Client: The target is a Phage-Barnase-EndoU-ColicinE5/D-RelE like nuclease 2 domain-containing protein from Candidatus Roizmanbacteria, possibly just one domain of it: MSHQTFKSRSDVPIRLTSERLAHILENHQEMMSYVFELEVIIRDPDYIIEGKQQERISLREYKNYYLVVIYKEDQNTKDGFIITAFKTTNIQYYSRKNILWKKI

The starting binder is a nanobody: QVQLVETGGGLVQPGGSLRLSCTASGFTYSIDLMTWYRQAPGKQRELVAVITSGGGIINYTDSVRGRFTISRDNTKNMVYLQMNSLKPEDTAVYYCNVDLSDSWGQGTQVTVSS

This is the structural model for those sequences.
């Protein structure tokens, strides 16, 4: 069984499983156009925001939207996985969140 | 070792049709996700269509929706792409993939030209 793995900014390998990709494409079909962006959103986001239950929310900002990846990582075990991804225009919602990291 | 073989490409006039086939072999588990990608010269590879083993999820990139149809034959581990109403912008090498495998076939060339 194959998985794709993307390094987070914390150098933790983050797994993308075929089941997770199928879930993303079922629930967020606009991501058909952005599947190859998932790697760069994890590796080189513009922001990382705190999510629920130790989730991390990586965002890349574009003129009128974000591309968002929600994932978990554990720096002690060096293990992580993608939960979901989507495109959003609700930029103000994310601007009010606790920023864990921001690209200068 | 997973092997992917794409067939069915060719030269066709705009408005024409082609049916692509992909045979997947060399895996030891039931394949869930089958996908078609394409890559035009000088462009990044793009996802075209996906289908799950139960057939409950079928999706297409916007530029092909309504014109292309993905299907699969689970008994033969084959995935197909029926391409109708072909346009010059569909010109690309088409590749299949299974379960996000690192293995890729040689692809099959589709050329749509008047």
């Amino acid at each position: 069984m194959s998985h794709q793995t993307f390094k987070s900014r914390s150098d933790v390998p983050i797994r993308l499983t075929s089941e997770r990709l199928a879930h993303i494409l079922e629930n967020h079909q606009e991501m058909m156009s952005y599947v190859f962006e998932l790697e760069v959103i994890i590796r080189d986001p513009d922001y990382i925001i705190e999510g629920k239950q130790q989730e991390r929310i990586s965002l890349r900002e574009y003129k009128n939207y974000y591309l968002v990846v929600i994932y978990k990582e554990d720096q002690n075990t060096k293990d992580g996985f993608i939960i979901t991804a989507f495109k959003t225009t609700n930029i103000q919602y994310y601007s009010r969140k606790n920023i864990l990291w921001k690209k200068i | 070792q997973v092997q992917l073989v794409e067939t069915g490409g060719g030269l066709v006039q705009p408005g024409g049709s082609l049916r692509l086939s992909c045979t997947a072999s060399g895996f030891t588990y039931s394949i869930d996700l089958m996908t078609w990608y394409r890559q035009a010269p000088g462009k990044q590879r793009e996802l075209v269509a996906v289908i799950t083993s139960g057939g409950g999820i079928i999706n297409y990139t916007d530029s092909v929706r309504g014109r292309f149809t993905i299907s699969r034959d689970n008994t033969k581990n084959m995935v197909y792409l029926q391409m109708n109403s072909l346009k010059p912008e569909d010109t690309a090498v088409y590749y299949c993939n299974v379960d996000l495998s690192d293995s890729w076939g040689q692809g099959t060339q589709v050329t749509v030209s008047s």

Where do they meet?

Consultant: The site spans the target's helical residues from S18 to F36, with Q4, L16, T17 and the N-terminus alongside. The binder's CDR loops cover much of it, while its framework residues Y37 and R45 rest on target F36, and L47 on target M32 and V35. Numbering is sequential along each chain. Every structure and outcome here is computed, not measured. Each mutant is compared with the template, meaning the best design so far.

Client: Can you tell me whether I57W, in CDR2, improves affinity?

Consultant: No, predicted affinity is steady, so the template stays. Binder I57 lies against target A22 and E26, whereas tryptophan lies against L25 and E26. Binder V50 and N59 lose their contacts with target L25, and binder L100 leaves target Q4. The big ring seems to trade contacts without a net gain.

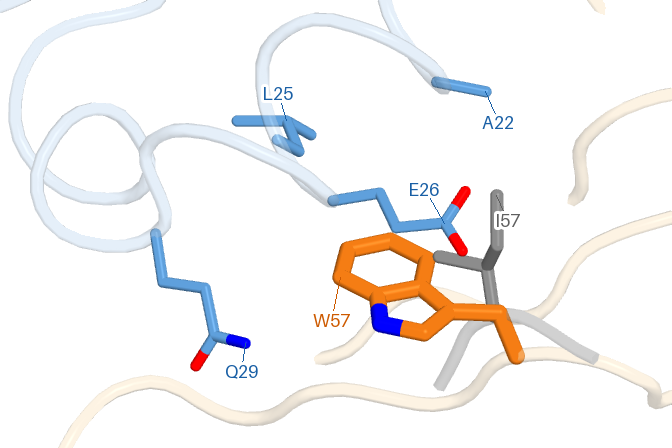
I57W near target A22, L25, E26 and Q29, with the old side chain gray, the new one orange and target residues blue. Throughout, dashed lines are the polar contacts of just the one model drawn; the description keeps to bonds found in a majority of the models.

Client: What does L33F, in CDR1, do to the interaction?

Consultant: It loosens the predicted interaction greatly. Binder L33 nestles against target S18 and L21, but the mutant cannot be placed on the target with confidence. A rigid ring may be too bulky there, so leucine stays.

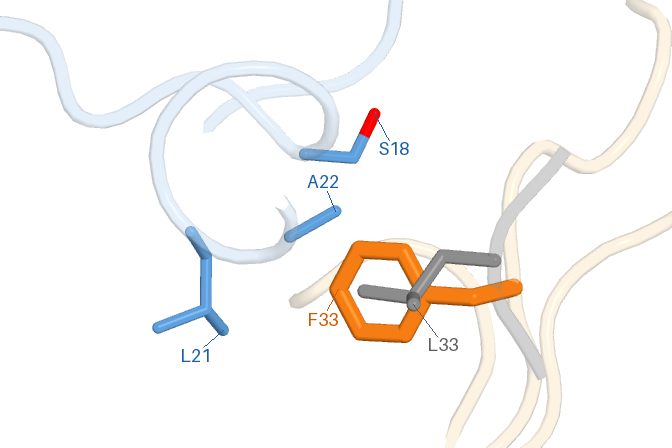
L33F beside target S18, L21 and A22.

Client: Is the binder worse than the template after Y29W+N59R?

Consultant: No, it is predicted to bind better, and becomes the template. In CDR1, Y29 only grazes target M1, while tryptophan settles against it. In CDR2, arginine keeps asparagine's hydrogen bond to the target's L25 backbone, adds one to the E26 backbone, and lies along L25, E26 and Q29. Binder L100 also gains a backbone hydrogen bond to target S2. A broader ring and a longer hydrogen-bond donor could both help, but the pairing hides their separate shares.

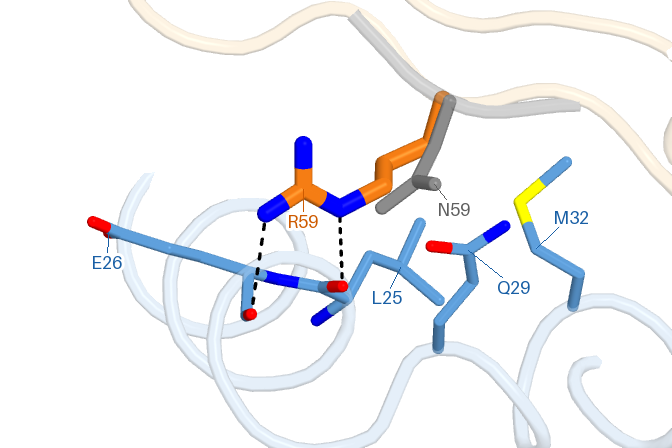
N59R with target L25, E26, Q29 and M32.

Client: Is D99S+L100I, in CDR3, predicted to be the better binder?

Consultant: No, it is predicted far worse and is set aside. In the template, both binder residues make backbone hydrogen bonds to target S2. D99 also hydrogen-bonds to target S18, and L100 covers target Q4, L16, S18 and L21. The mutant has no dependable docking position, and either swap could be responsible.

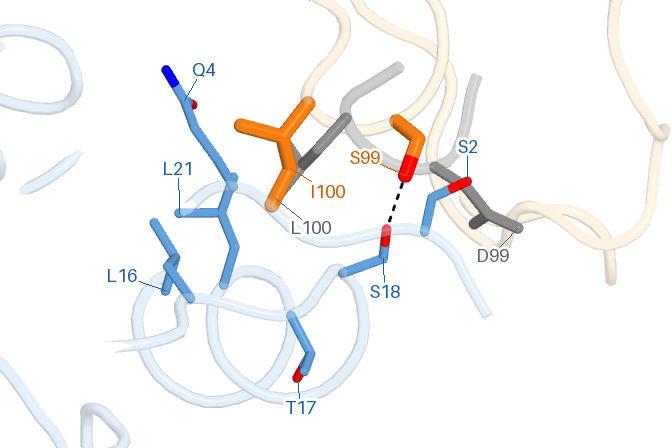
D99S+L100I among target S2, Q4, L16, T17, S18 and L21.

Client: Does L33I+V50G improve affinity?

Consultant: No, predicted affinity drops sharply, and the template stands. Binder L33 touches target S18, and V50, in CDR2, touches target L25. With both changed, the modelled placement is uncertain. Isoleucine branches closer to the backbone and glycine removes a hydrophobic side chain, so either could spoil the fit.

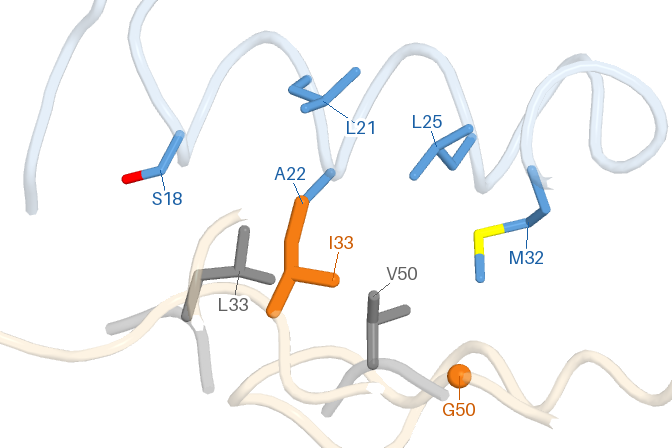
L33I+V50G facing target S18, L21, A22, L25 and M32.

Client: Say what R59Y does to the interaction.

Consultant: It loosens it severely in the prediction, so R59 stays. No reliable complex emerges to compare with arginine's hydrogen bonds to the target's L25 and E26 backbone. I infer that a stiff ring cannot match the reach of a flexible, positively charged donor.

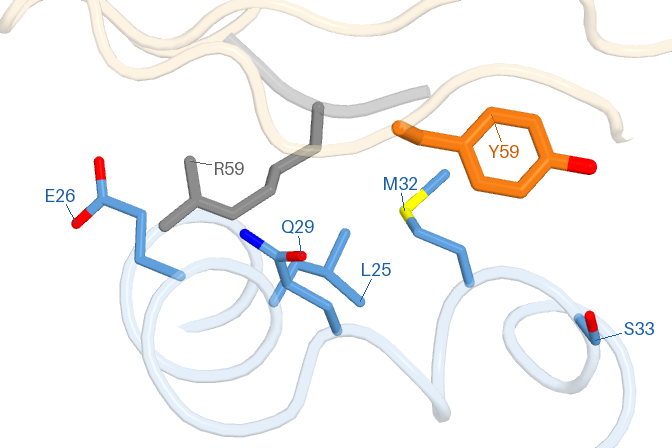
R59Y near target L25, E26, Q29 and M32.

Client: Is the binder worse than the template after I57L?

Consultant: No, it is expected to bind better, and I57L joins the template. Leucine keeps the contacts with target A22 and E26 and adds L25, which binder R59 stops leaning on. Moving the branch outward probably suits this helix face, whereas tryptophan's extra bulk gives up A22.

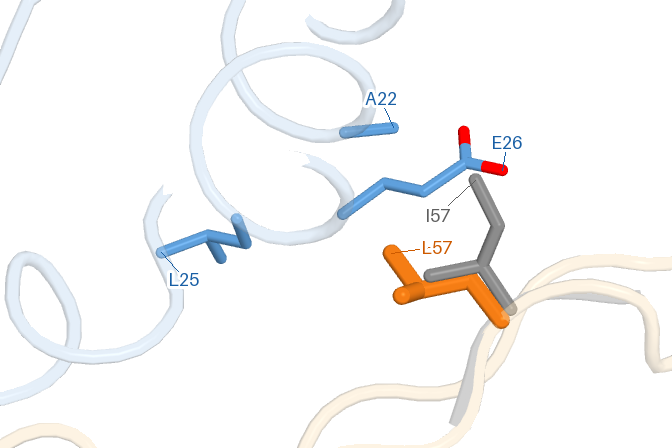
I57L against target A22, L25 and E26.

Client: Is L100I on its own predicted to be the better binder?

Consultant: No, it is predicted comparable, and L100 is retained. Isoleucine keeps target L16 and S18 and picks up T17, but gives up Q4, L21 and the backbone hydrogen bond to S2. Either hydrophobic shape seems to serve. That casts suspicion on D99S in the earlier pair, though the template has since changed.

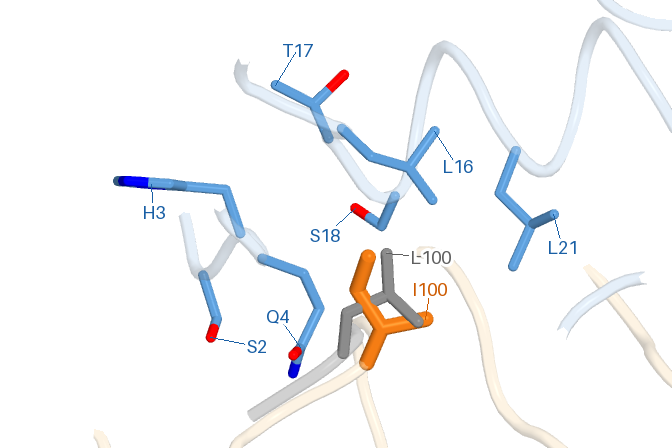
L100I with target S2, Q4, L16, T17, S18 and L21.

Client: Can you tell me whether D32F, in CDR1, improves affinity?

Consultant: Yes, predicted affinity improves, making this the template. Binder D32 has no lasting contact with the target, while phenylalanine lies across target S18, E19 and A22, although binder L57 slips off target L25. The ring probably buries more of the helix surface, and removing a negative charge near target E19 may help too.

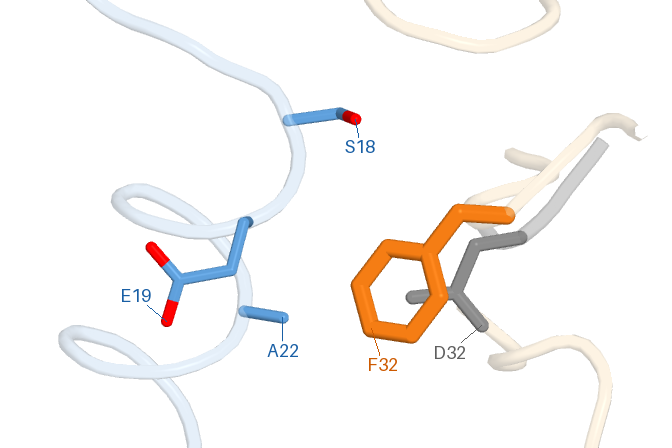
D32F over target S18, E19 and A22.

Client: What does L33Q do to the interaction?

Consultant: It loosens the modelled interaction greatly and is not kept. Leucine's fit against target S18 and L21 gives way to an unresolved binding position. Glutamine is similar in size but polar, which suggests that this spot needs hydrophobic character as well as shape.

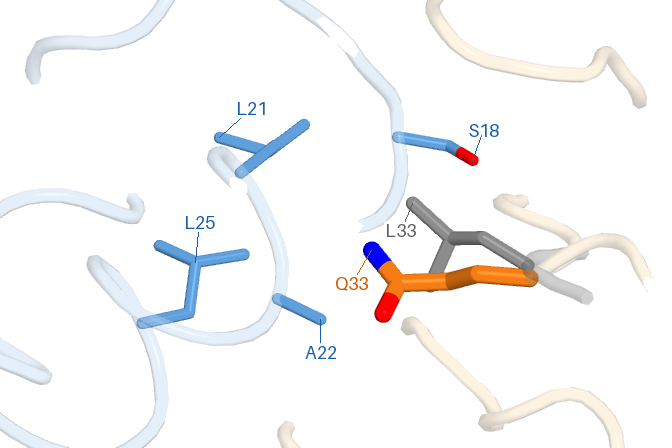
L33Q laid onto the earlier design's pose, near target S18, L21, A22 and L25.

Client: Is the binder worse than the template after L33Y?

Consultant: Yes, it is predicted to bind far worse, so L33 remains. Again there is no trustworthy pose to set beside leucine's contacts with target S18 and L21. Tyrosine, like phenylalanine, is hard to fit into what appears to be a snug space.

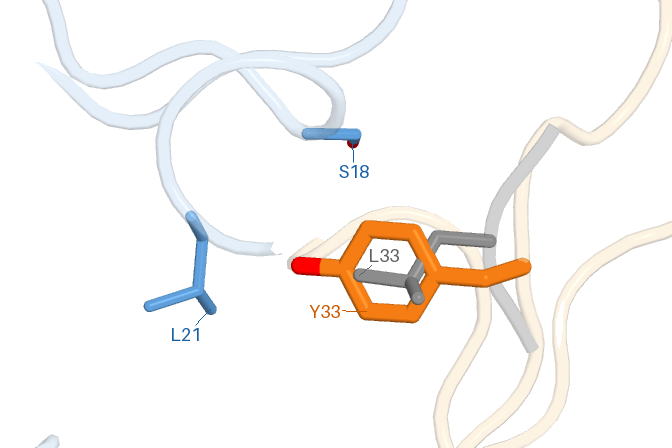
L33Y next to target S18 and L21.

Client: Is V98G, in CDR3, predicted to be the better binder?

Consultant: No, it is predicted comparable, and the template is unchanged. Neither valine nor glycine makes persistent contact with the target, which probably explains why removing the side chain matters so little.

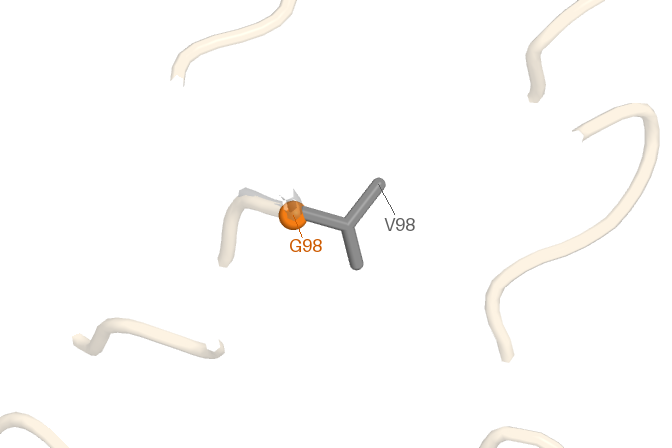
V98G, with no target residue close enough to be drawn.

Client: Does R59H improve affinity?

Consultant: No, computed affinity drops steeply, and arginine stays. In this template, binder R59 hydrogen-bonds to target Q29 and the E26 backbone, and rests on target Q29 and M32. Histidine keeps all of that except the bond to E26. Being shorter and mostly uncharged, it probably cannot stand in for arginine at that backbone, much as I suspect for tyrosine.

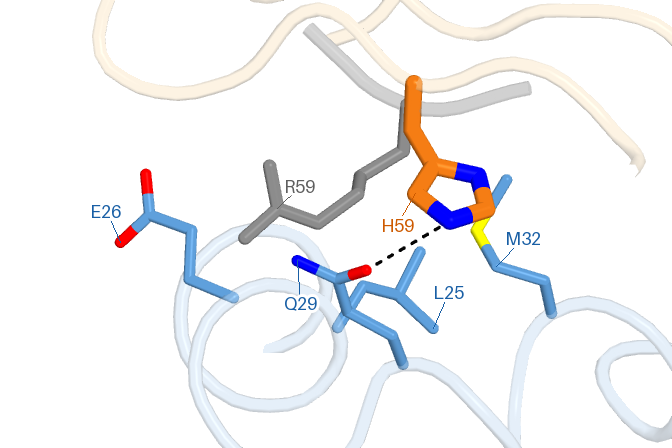
R59H beside target L25, E26, Q29 and M32.

Client: Say what W29M does to the interaction.

Consultant: It loosens the predicted interaction greatly, so W29 is kept. Tryptophan lies on target M1 and S2, but methionine finds no stable contact. Binder F32 also comes away from target S18, E19 and A22, while binder V50 gains target M32. The broad ring may anchor CDR1 so that F32 can sit on the helix.

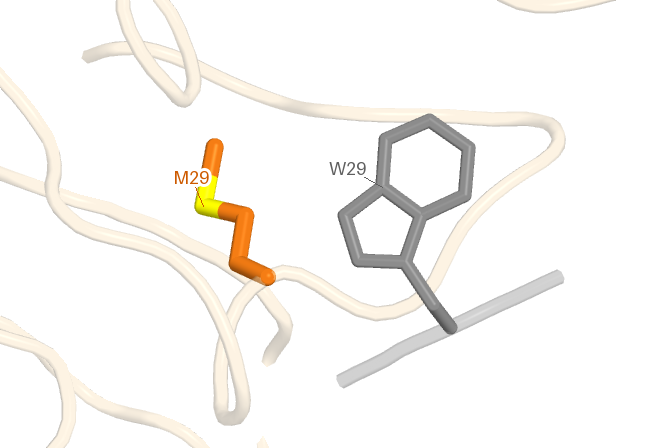
W29M with the old binder laid onto the new pose and no target residue near enough to draw.

Client: Is the binder worse than the template after F32K+V50I?

Consultant: Yes, it is expected to bind far worse, and neither swap is kept. Lysine only brushes target S18, losing phenylalanine's cover of E19 and A22. Isoleucine touches target L25 just as valine does, and binder L100 regains its backbone hydrogen bond to target S2. The lost ring is the likelier cause, but the swaps are not separated.

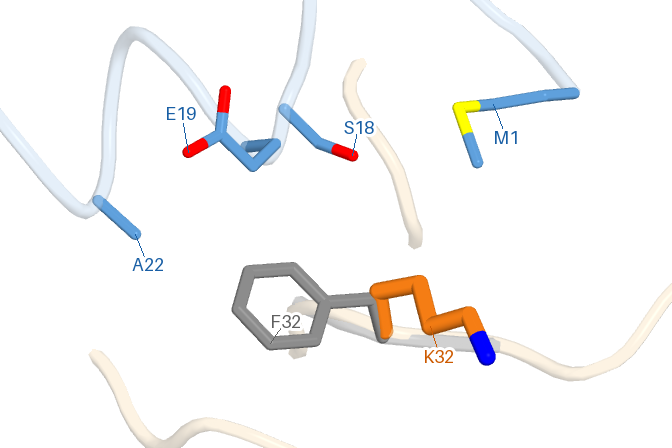
F32K near target M1, S18, E19 and A22.

Client: Is D99F predicted to be the better binder?

Consultant: No, it is predicted far worse, and D99 stays. Phenylalanine spreads over target Q4, L16, T17, S18 and L21, but lacks aspartate's hydrogen bond to S18. Binder L100 loses target L16 and S18, and binder R45 loses target F36. The ring apparently takes over its neighbour's place while sacrificing a polar anchor. Since serine is also suspect here, aspartate's particular hydrogen bonding may matter beyond size.

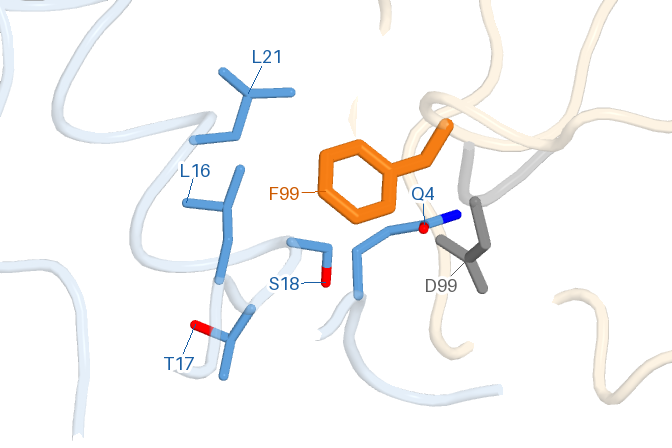
D99F with target Q4, L16, T17, S18 and L21, the old binder laid onto the new pose.

Client: Can you tell me whether W29V improves affinity?

Consultant: No, predicted affinity drops heavily, and the template holds. Valine loses target M1 and S2, and binder F32 again leaves target S18, E19 and A22. Binder V50 gains target M32, R59 gains target L25, and D99 bonds to the target's S2 backbone, evidently without compensating. As with methionine, a smaller hydrophobic side chain seems unable to hold CDR1 in place.

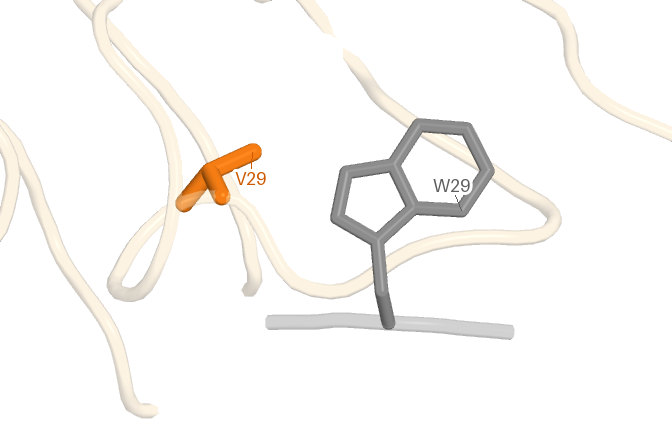
W29V with the old binder laid onto the new pose and no target residue within drawing range.

Client: Which design is best overall?

Consultant: The one carrying Y29W+D32F+I57L+N59R. It is predicted to bind far better than the start, with a confidently modelled interface. Its sequence is: QVQLVETGGGLVQPGGSLRLSCTASGFTWSIFLMTWYRQAPGKQRELVAVITSGGGLIRYTDSVRGRFTISRDNTKNMVYLQMNSLKPEDTAVYYCNVDLSDSWGQGTQVTVSS

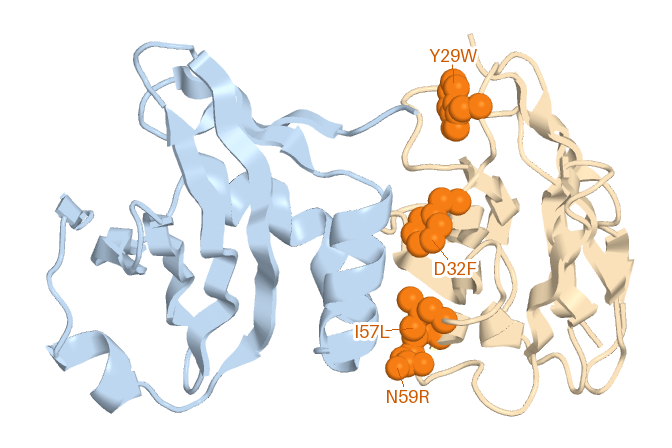
The whole final complex, with the target pale blue, the binder pale orange and the side chains that differ from the start as orange spheres.

Client: So what does this target want from a binder?

Consultant: The predictions favor aromatic cover from CDR1, with binder W29 on the target's N-terminus and F32 across target S18, E19 and A22. Beside them, they favor leucine at binder 33, against target S18 and L21. In CDR2, they favor leucine at 57 on target A22 and E26, and arginine at 59 reaching target Q29 and the E26 backbone. In CDR3, they favor D99 hydrogen-bonded to target S18 and an aliphatic residue at 100, either leucine or isoleucine. Binder V50 covers target L25 but is only varied in pairs, and the framework contacts of Y37, R45 and L47 go untested.

The predictions argue against smaller aliphatic residues at binder 29, rings or glutamine at 33, tyrosine or histidine at 59, and phenylalanine at 99. Bulk appears to pay where it covers unused target surface, but not where it displaces a well-placed neighbour.